An asparagine on a loop of the target, an MmcQ/YjbR family DNA-binding protein from a Candidatus Saccharibacteria bacterium, lay among residues from both CDR1 and CDR3 of the starting nanobody. All structures here, and all gains and losses in binding, came from computation and not from measurement.

Target sequence: MTQETIETWLASWPNTWLDFPYGKDIAVYKFGDKDTEDGKLFALVERGSVPVRLSLRSDPQLAVLLREKYETILPAKNLNKKYWNTIICSGQLDEEALKDLIRHAYQEVQK

Starting nanobody: QVQLVETGGGLVQPGGSLKLSCAASGSIKNILQTGWYRQAPGKQRELVATMEYGGYTYSEDSVKGRFTISRDNAKNTVYLQMNSLKPEDTAVYYCNAAIGVFTDLQYWGQGTQVTVSS

This is the structural model for those sequences.
């Protein structure tokens, strides 16, 4: 349920492109021009992990609040932790909360 | 495995400029994040600036407007243009390449000394 649903939501936004620069097991979602290097990353998915791990861009104040509230939300590895969280999608966040965070990540790359 | 070599450090007067280079032994085009960190004596290593895959950049507030990260993919080189240098910018500057996405796989250069002094 979770990976397919998560990626369906990630792919639903205008000017959103899926890419695999790190191999098939890591899906990278970008906003911007198709077929260029200029896309702004807003989400990364570790496919096949159980639970699924999802890294999302976030407003820096919200990112801190989320980490304080949810033990399954952690600072992202190897990305700027001020603007990125990794979510262990184990069920602590329900579908509506996760969908809201995905929408937020997309909105952040519109700025 | 990517090897990183920093150059361009040195002694400079306050208000001066330096451009640091980080030459990579392999392609940097798809690296998730490249960045510059610095460490002053007796302090913890701190982030200075980053560039994400796709070209998005970030600079810490203390250097915002003064330092600019850039890259040349054809030369596999990342740069840090440092302007309006202050004594508090004195540190060893390290280049970093974050290769892993969900793992702690990173490469670091050996560092280059920047000294800002009258």
């Amino acid at each position: 349920m979770t990976q397919e649903t998560i990626e369906t939501w990630l792919a639903s936004w205008p000017n959103t492109w899926l890419d695999f620069p790190y191999g098939k097991d890591i899906a990278v979602y970008k906003f911007g021009d198709k077929d260029t290097e200029d896309g702004k990353l807003f989400a990364l998915v570790e496919r096949g992990s159980v639970p699924v791990r999802l890294s999302l861009r976030s407003d820096p104040q919200l990112a801190v609040l989320l980490r304080e509230k949810y033990e399954t939300i952690l600072p992202a590895k190897n990305l700027n932790k001020k603007y990125w969280n990794t979510i262990i999608c184990s069920g602590q966040l329900d579908e509506e909360a996760l969908k809201d965070l995905i929408r937020h990540a997309y909105q952040e790359v519109q700025k | 495995q990517v090897q990183l070599v920093e150059t361009g450090g040195g002694l400079v007067q306050p208000g001066g400029s330096l451009k640091l280079s980080c030459a990579a032994s392999g392609s940097i085009k798809n690296i998730l994040q490249t960045g510059w960190y610095r460490q002053a004596p007796g302090k913890q290593r701190e982030l200075v600036a980053t560039m994400e895959y796709g070209g998005y950049t970030y600079s810490e507030d203390s250097v915002k407007g003064r330092f600019t990260i850039s890259r040349d993919n054809a030369k596999n080189t990342v740069y840090l243009q440092m302007n309006s240098l202050k004594p508090e910018d004195t540190a060893v500057y390290y280049c970093n390449a974050a290769i892993g996405v969900f793992t702690d796989l990173q490469y670091w250069g050996q560092g280059t000394q920047v000294t800002v002094s009258s």

That asparagine was Asn78; numbering runs sequentially along each chain, without an antibody scheme. Each variant added one nanobody mutation to the incumbent, the best design so far, and was compared with it.

Q33F, in CDR1, gave much lower predicted affinity. Gln33 had rested against the target's Leu79 and hydrogen-bonded to the backbone of Asn80. Phenylalanine cannot make that bond, and the variant had no reliable pose.

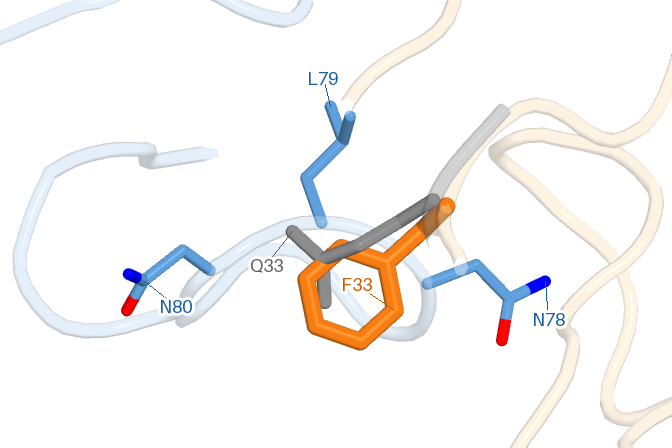
Q33F beside target Asn78, Leu79 and Asn80, with the old side chain gray, the new one orange and target residues blue. Here and below, any dashes link polar atoms that lie close in one sampled model; the text counts only contacts that most of the models share.

With G54L in CDR2, predicted affinity fell sharply. Gly54 had only grazed the target's loop from Glu37 to Gly39. No convincing complex emerged, perhaps because this spot left no room for a side chain.

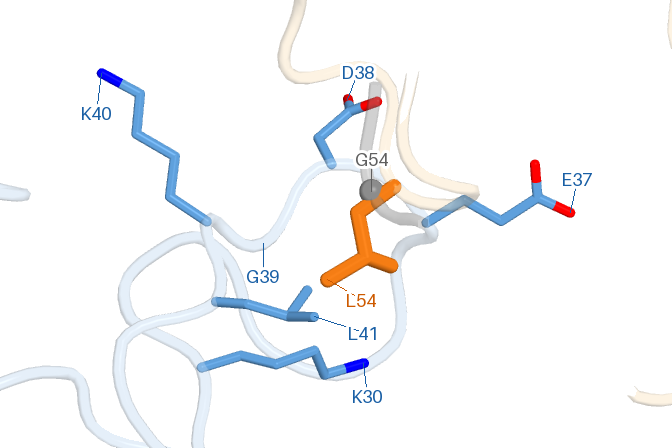
G54L laid onto the incumbent's pose, near target Glu37, Asp38 and Gly39.

A98S, in CDR3, also lowered predicted affinity greatly. The methyl of Ala98 had packed against the target's Asn78, and with serine the binding mode became uncertain. A hydroxyl is a small addition, but can be costly in a snug space without a partner.

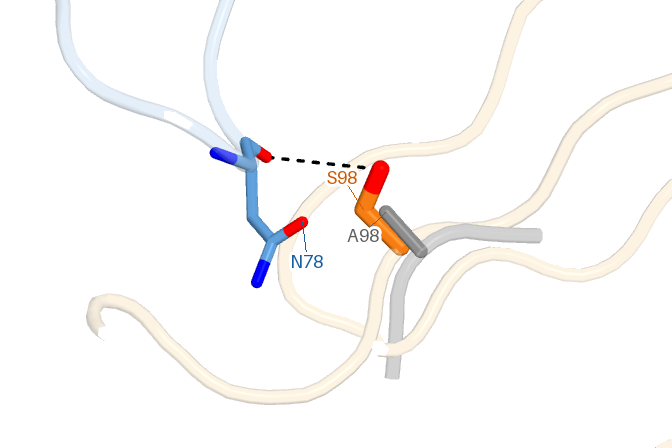
A98S beside target Asn78.

Predicted affinity was far lower for G100I, in CDR3. Gly100 had hydrogen-bonded through its backbone to the target's Asn78. The variant could not be placed confidently; a branched side chain may have obstructed that close approach or bent the loop.

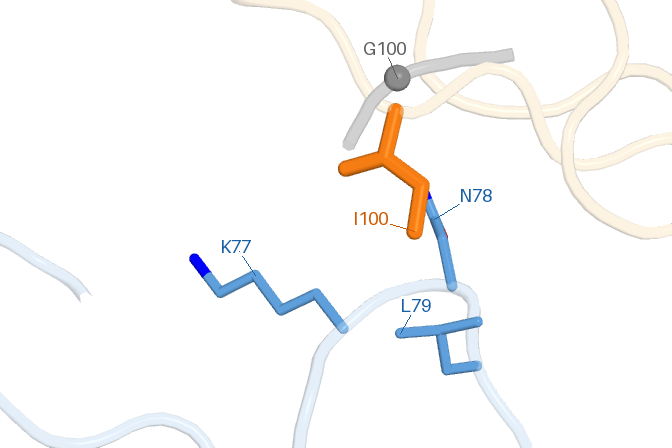
G100I laid onto the incumbent's pose, near target Lys77, Asn78 and Leu79.

F102W brought a large drop in predicted affinity. Phe102, in CDR3, had nestled among the target's strand residues Ile26, Leu44, Val45, Glu46, Arg53 and Thr86. Tryptophan yielded no dependable pose, suggesting that the space suited the smaller ring closely.

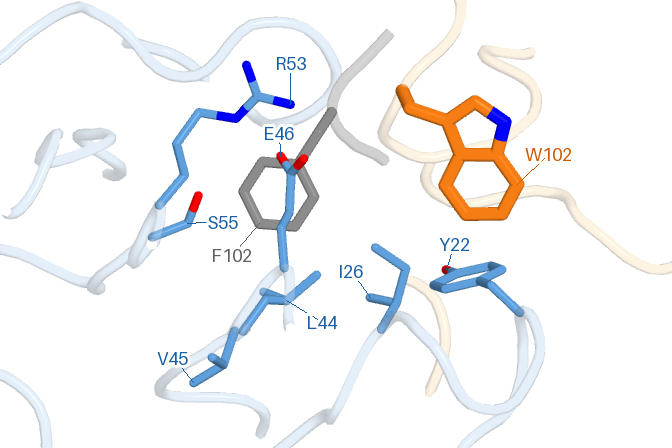
F102W among target Ile26, Leu44, Val45, Glu46 and Arg53.

For E52L, in CDR2, predicted affinity was much lower. Glu52 had formed a salt bridge with the target's Arg57 and a hydrogen bond with Trp84. Leucine can supply neither, which may explain why its complex remained unresolved.

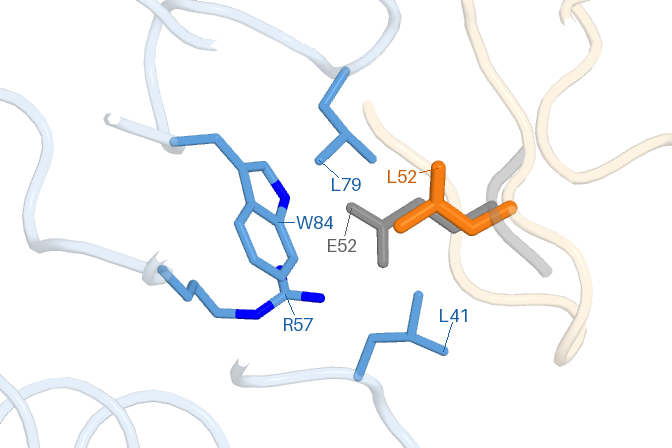
E52L laid onto the incumbent's pose, near target Arg57 and Trp84.

Y53S lowered predicted affinity. Tyr53, in CDR2, had hydrogen-bonded to the target's Asp19 and leaned on Pro21, Lys30 and Leu41. Serine kept a hydroxyl but probably lacked the bulk to cover that surface, and its pose was uncertain.

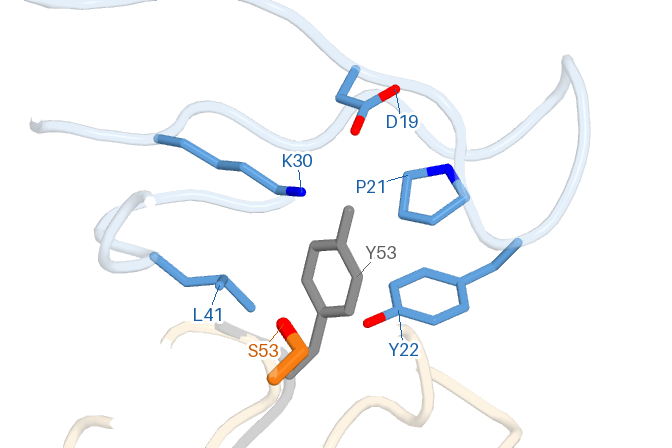
Y53S near target Asp19, Pro21, Lys30 and Leu41.

F102Y left predicted affinity far below the incumbent's. It added only a hydroxyl to the ring lying against the target's Ile26, Leu44 and their neighbours, yet no trustworthy pose resulted. A polar tip apparently fitted poorly there.

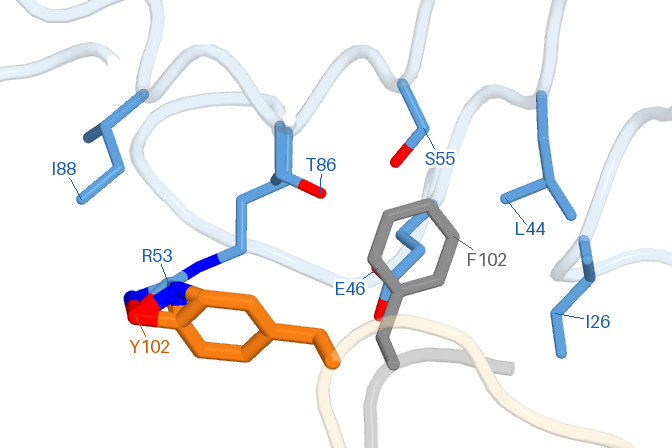
F102Y among target Ile26, Leu44, Glu46, Arg53 and Thr86.

V101W, in CDR3, reduced predicted affinity. Valine had touched the target's Tyr22 and Ile26; tryptophan also reached Leu44, Glu46, Asn78 and Leu79, and bonded to Asn78 through its backbone. However, the nanobody shifted. Although CDR2 gained hydrogen bonds, Leu32 and Gln33 left the target's Leu79, and Gln33 lost its bond to Asn80. The extra bulk seemed to come at CDR1's expense.

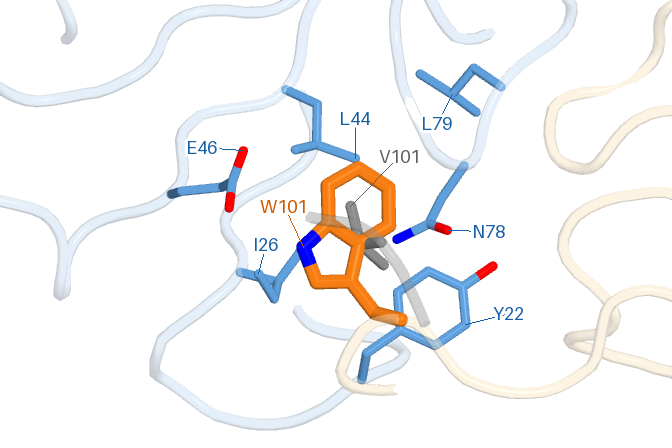
V101W near target Tyr22, Ile26, Leu44, Asn78 and Leu79.

Predicted affinity went down with Y58D, in CDR2. Tyrosine had packed on the target's Asn80 and Tyr83; aspartate hydrogen-bonded to both but packed only on Tyr83. Elsewhere, the nanobody's Leu105 gained a backbone bond to Asn78, its Tyr53 lost the bond to Asp19, and its Lys64 came near the target's like-charged Lys82. The new bonds apparently did not repay these costs.

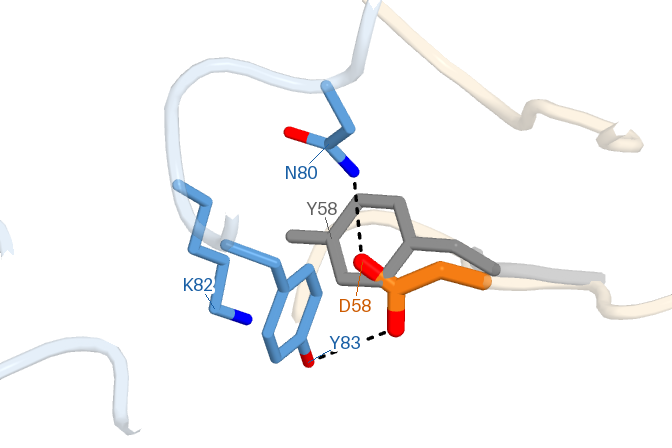
Y58D beside target Asn80, Lys82 and Tyr83.

Q33I made predicted affinity much lower. Isoleucine might suit the target's Leu79, but like phenylalanine it could not replace glutamine's bond to the Asn80 backbone, and it too gave no reliable pose. Both results pointed to a need for the amide.

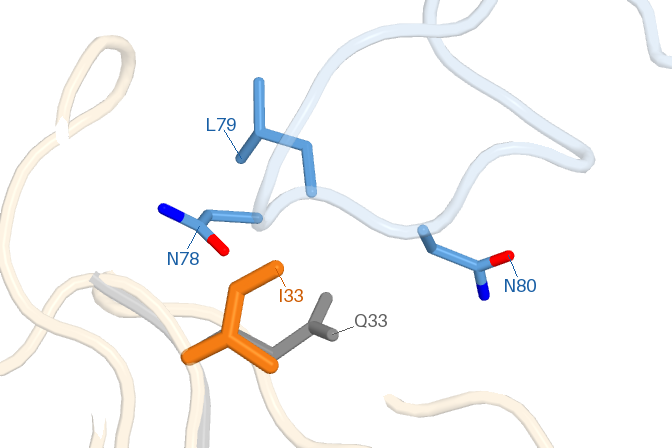
Q33I beside target Asn78, Leu79 and Asn80.

Y56I, in CDR2, gave much higher predicted affinity. Tyrosine had lain against the target's Arg57, whereas isoleucine packed on Lys40, whose long aliphatic stem can suit a hydrophobic partner. The nanobody's Thr50 gained a hydrogen bond to Asn80, and its Tyr53 switched its bond from Asp19 to Lys30, so CDR2 may have settled better as a whole. This variant became the incumbent.

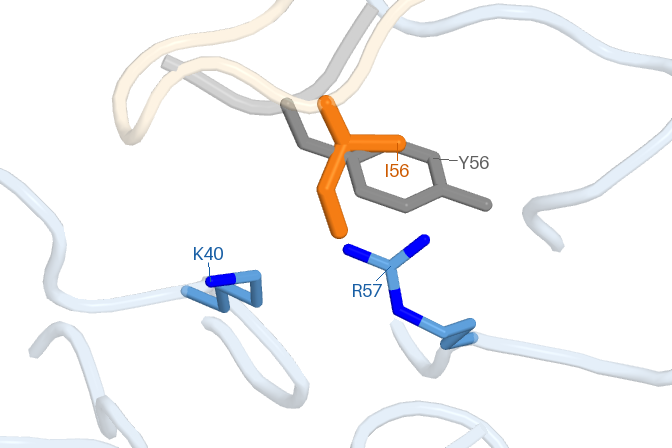
Y56I near target Lys40 and Arg57.

With T103P in CDR3, predicted affinity declined. Thr103 had made a backbone hydrogen bond to the target's Asn78; proline, which has no backbone NH, merely brushed Lys77 and Asn78. The nanobody's Phe102 picked up a backbone bond to Asn78, but both it and Val101 lost touch with Leu44, and Val101 with Tyr22, suggesting a displaced loop.

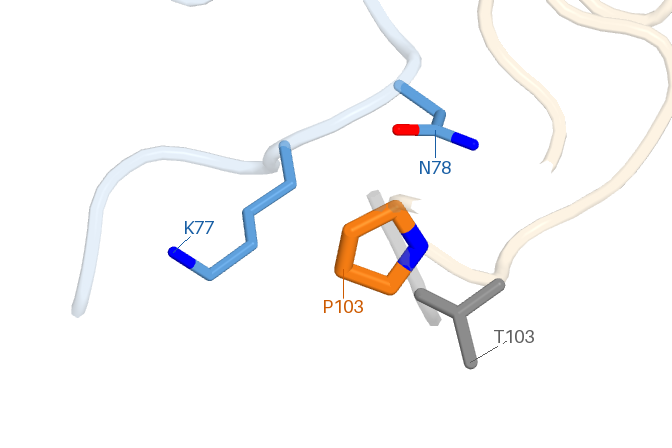
T103P beside target Lys77 and Asn78.

K29R, in CDR1, cut predicted affinity steeply. Arginine kept lysine's salt bridge with the target's Glu37, and the only contact lost was between the nanobody's Phe102 and the target's Leu44. These contacts did not explain so large a fall.

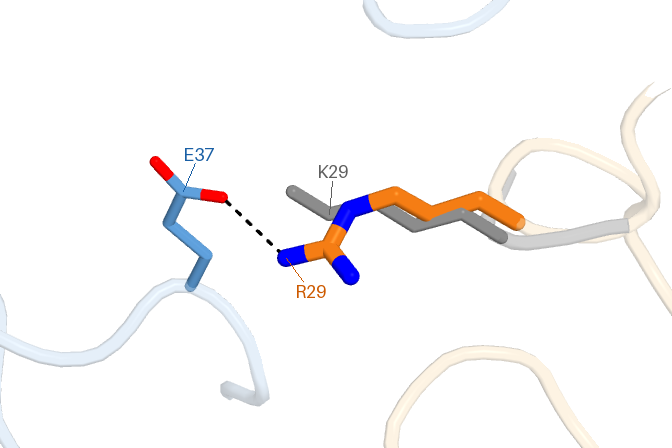
K29R beside target Glu37.

Predicted affinity was far lower with A98R. A long, charged side chain replaced the methyl against the target's Asn78, and no credible complex was found. Since serine had also fared badly, the position probably needed something both small and nonpolar.

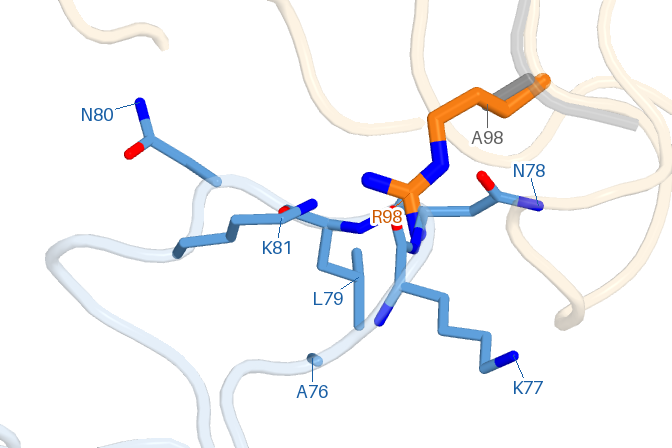
A98R laid onto the incumbent's pose, near target Lys77, Asn78, Leu79 and Asn80.

Y53L raised predicted affinity. In the incumbent, Tyr53 had hydrogen-bonded to the target's Lys30 and packed on Lys30 and Leu41; leucine kept only the Leu41 contact. Taken with the serine result, this suggested that hydrophobic bulk against Leu41 mattered more than a hydroxyl. The mutation joined Y56I in the incumbent.

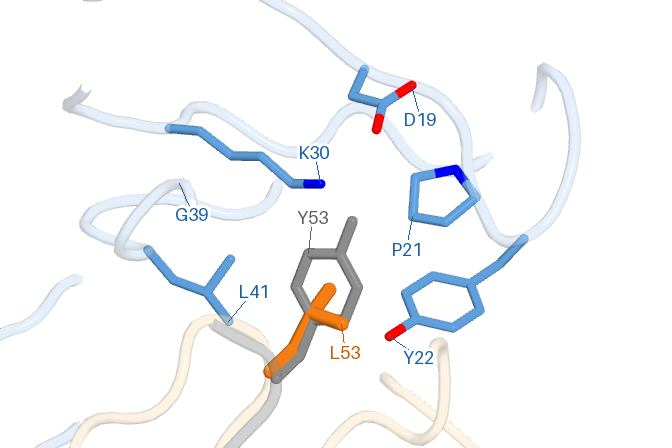
Y53L near target Lys30 and Leu41.

G54E produced much lower predicted affinity. Gly54 had by then been skimming the target's Asp38, Gly39 and Lys40, and glutamate, like leucine, left the pose in doubt. Repulsion from Asp38 was possible, but crowding or a need for glycine's flexibility would account for both variants.

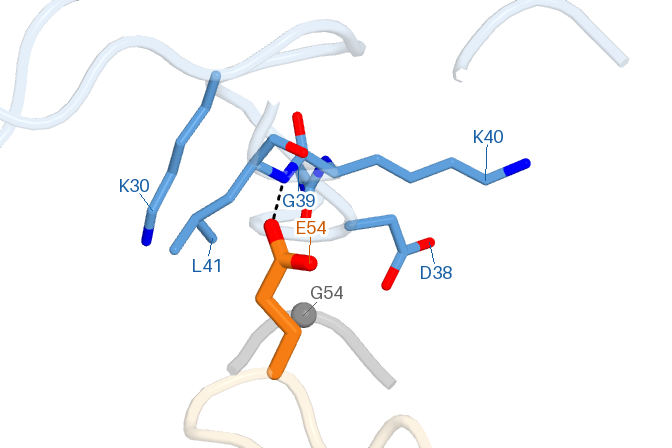
G54E near target Asp38, Gly39 and Lys40.

Predicted affinity was higher with V101P. Proline preserved the packing that valine had in the incumbent, on the target's Tyr22, Ile26 and Leu44. The nanobody's Asp104 gained packing and a salt bridge with Lys77, and its Leu105 a backbone bond to Asn78, while Thr50 lost its bond to Asn80. Proline may have steadied CDR3 without tryptophan's bulk, and it was carried forward.

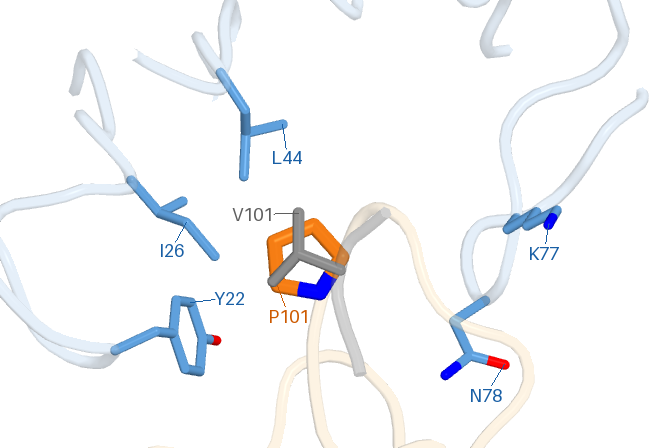
V101P near target Tyr22, Ile26, Leu44, Lys77 and Asn78.

F102Y, tried again on this incumbent, lowered predicted affinity. Tyrosine hydrogen-bonded to the target's Ser55 and still touched Ile26 and Glu46, but gave up phenylalanine's packing on Leu44, Val45, Arg53, Ser55 and Thr86. The nanobody's Thr50 regained its bond, while Asp104 lost its packing on Lys77 and Leu105 its bond to Asn78. Satisfying the hydroxyl seemed to unseat the ring.

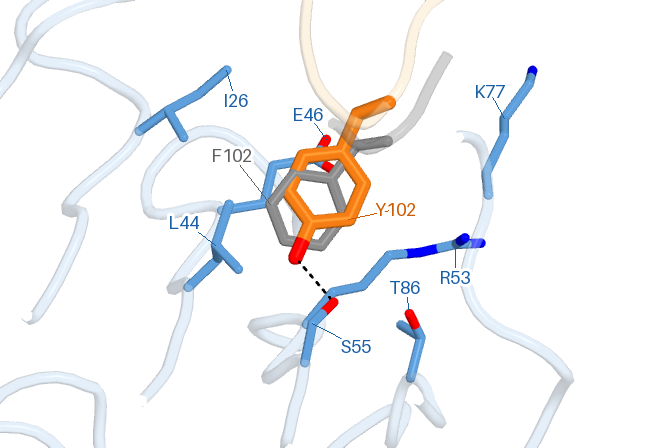
F102Y among target Ile26, Leu44, Glu46, Ser55 and Thr86.

The best design overall carried Y53L, Y56I and V101P, with a confidently modelled interface and much higher predicted affinity than the start.

Final nanobody: QVQLVETGGGLVQPGGSLKLSCAASGSIKNILQTGWYRQAPGKQRELVATMELGGITYSEDSVKGRFTISRDNAKNTVYLQMNSLKPEDTAVYYCNAAIGPFTDLQYWGQGTQVTVSS

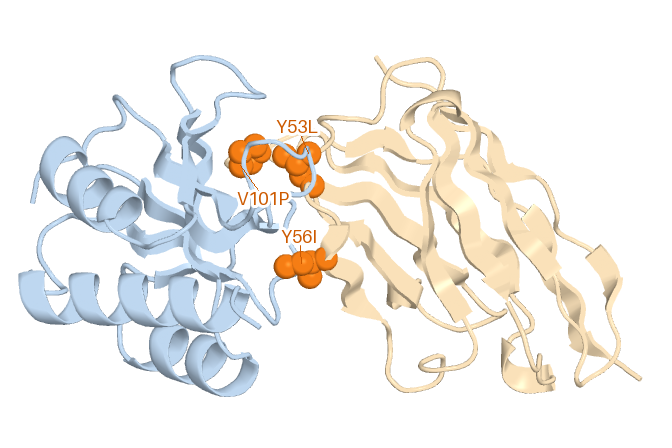
The final complex, with the target pale blue, the nanobody pale orange and the side chains that differ from the start as orange spheres.

Against this target, the predictions favored a CDR3 fitted closely around Asn78, with a small alanine at nanobody position 98, glycine at 100, and hydrogen bonds from Gln106 and the backbones of Gly100, Thr103 and Leu105. They favored a compact proline at 101 against the target's Tyr22, Ile26 and Leu44, and phenylalanine at 102 on the neighbouring strands. In CDR2, they preferred aliphatic side chains at 53 and 56, facing the target's Leu41 and Lys40, and tyrosine at 58 against Asn80 and Tyr83. The favored polar anchors were the nanobody's Lys29 with the target's Glu37, Gln33 with the Asn80 backbone, and Glu52 with Arg57 and Trp84.

The predictions weighed against enlarging nanobody positions 54, 98, 100 or 102, and against tryptophan at 101, proline at 103 or arginine at 29. They also disfavored hydrophobic replacements at 33 and 52, and giving up close packing to gain a hydrogen bond.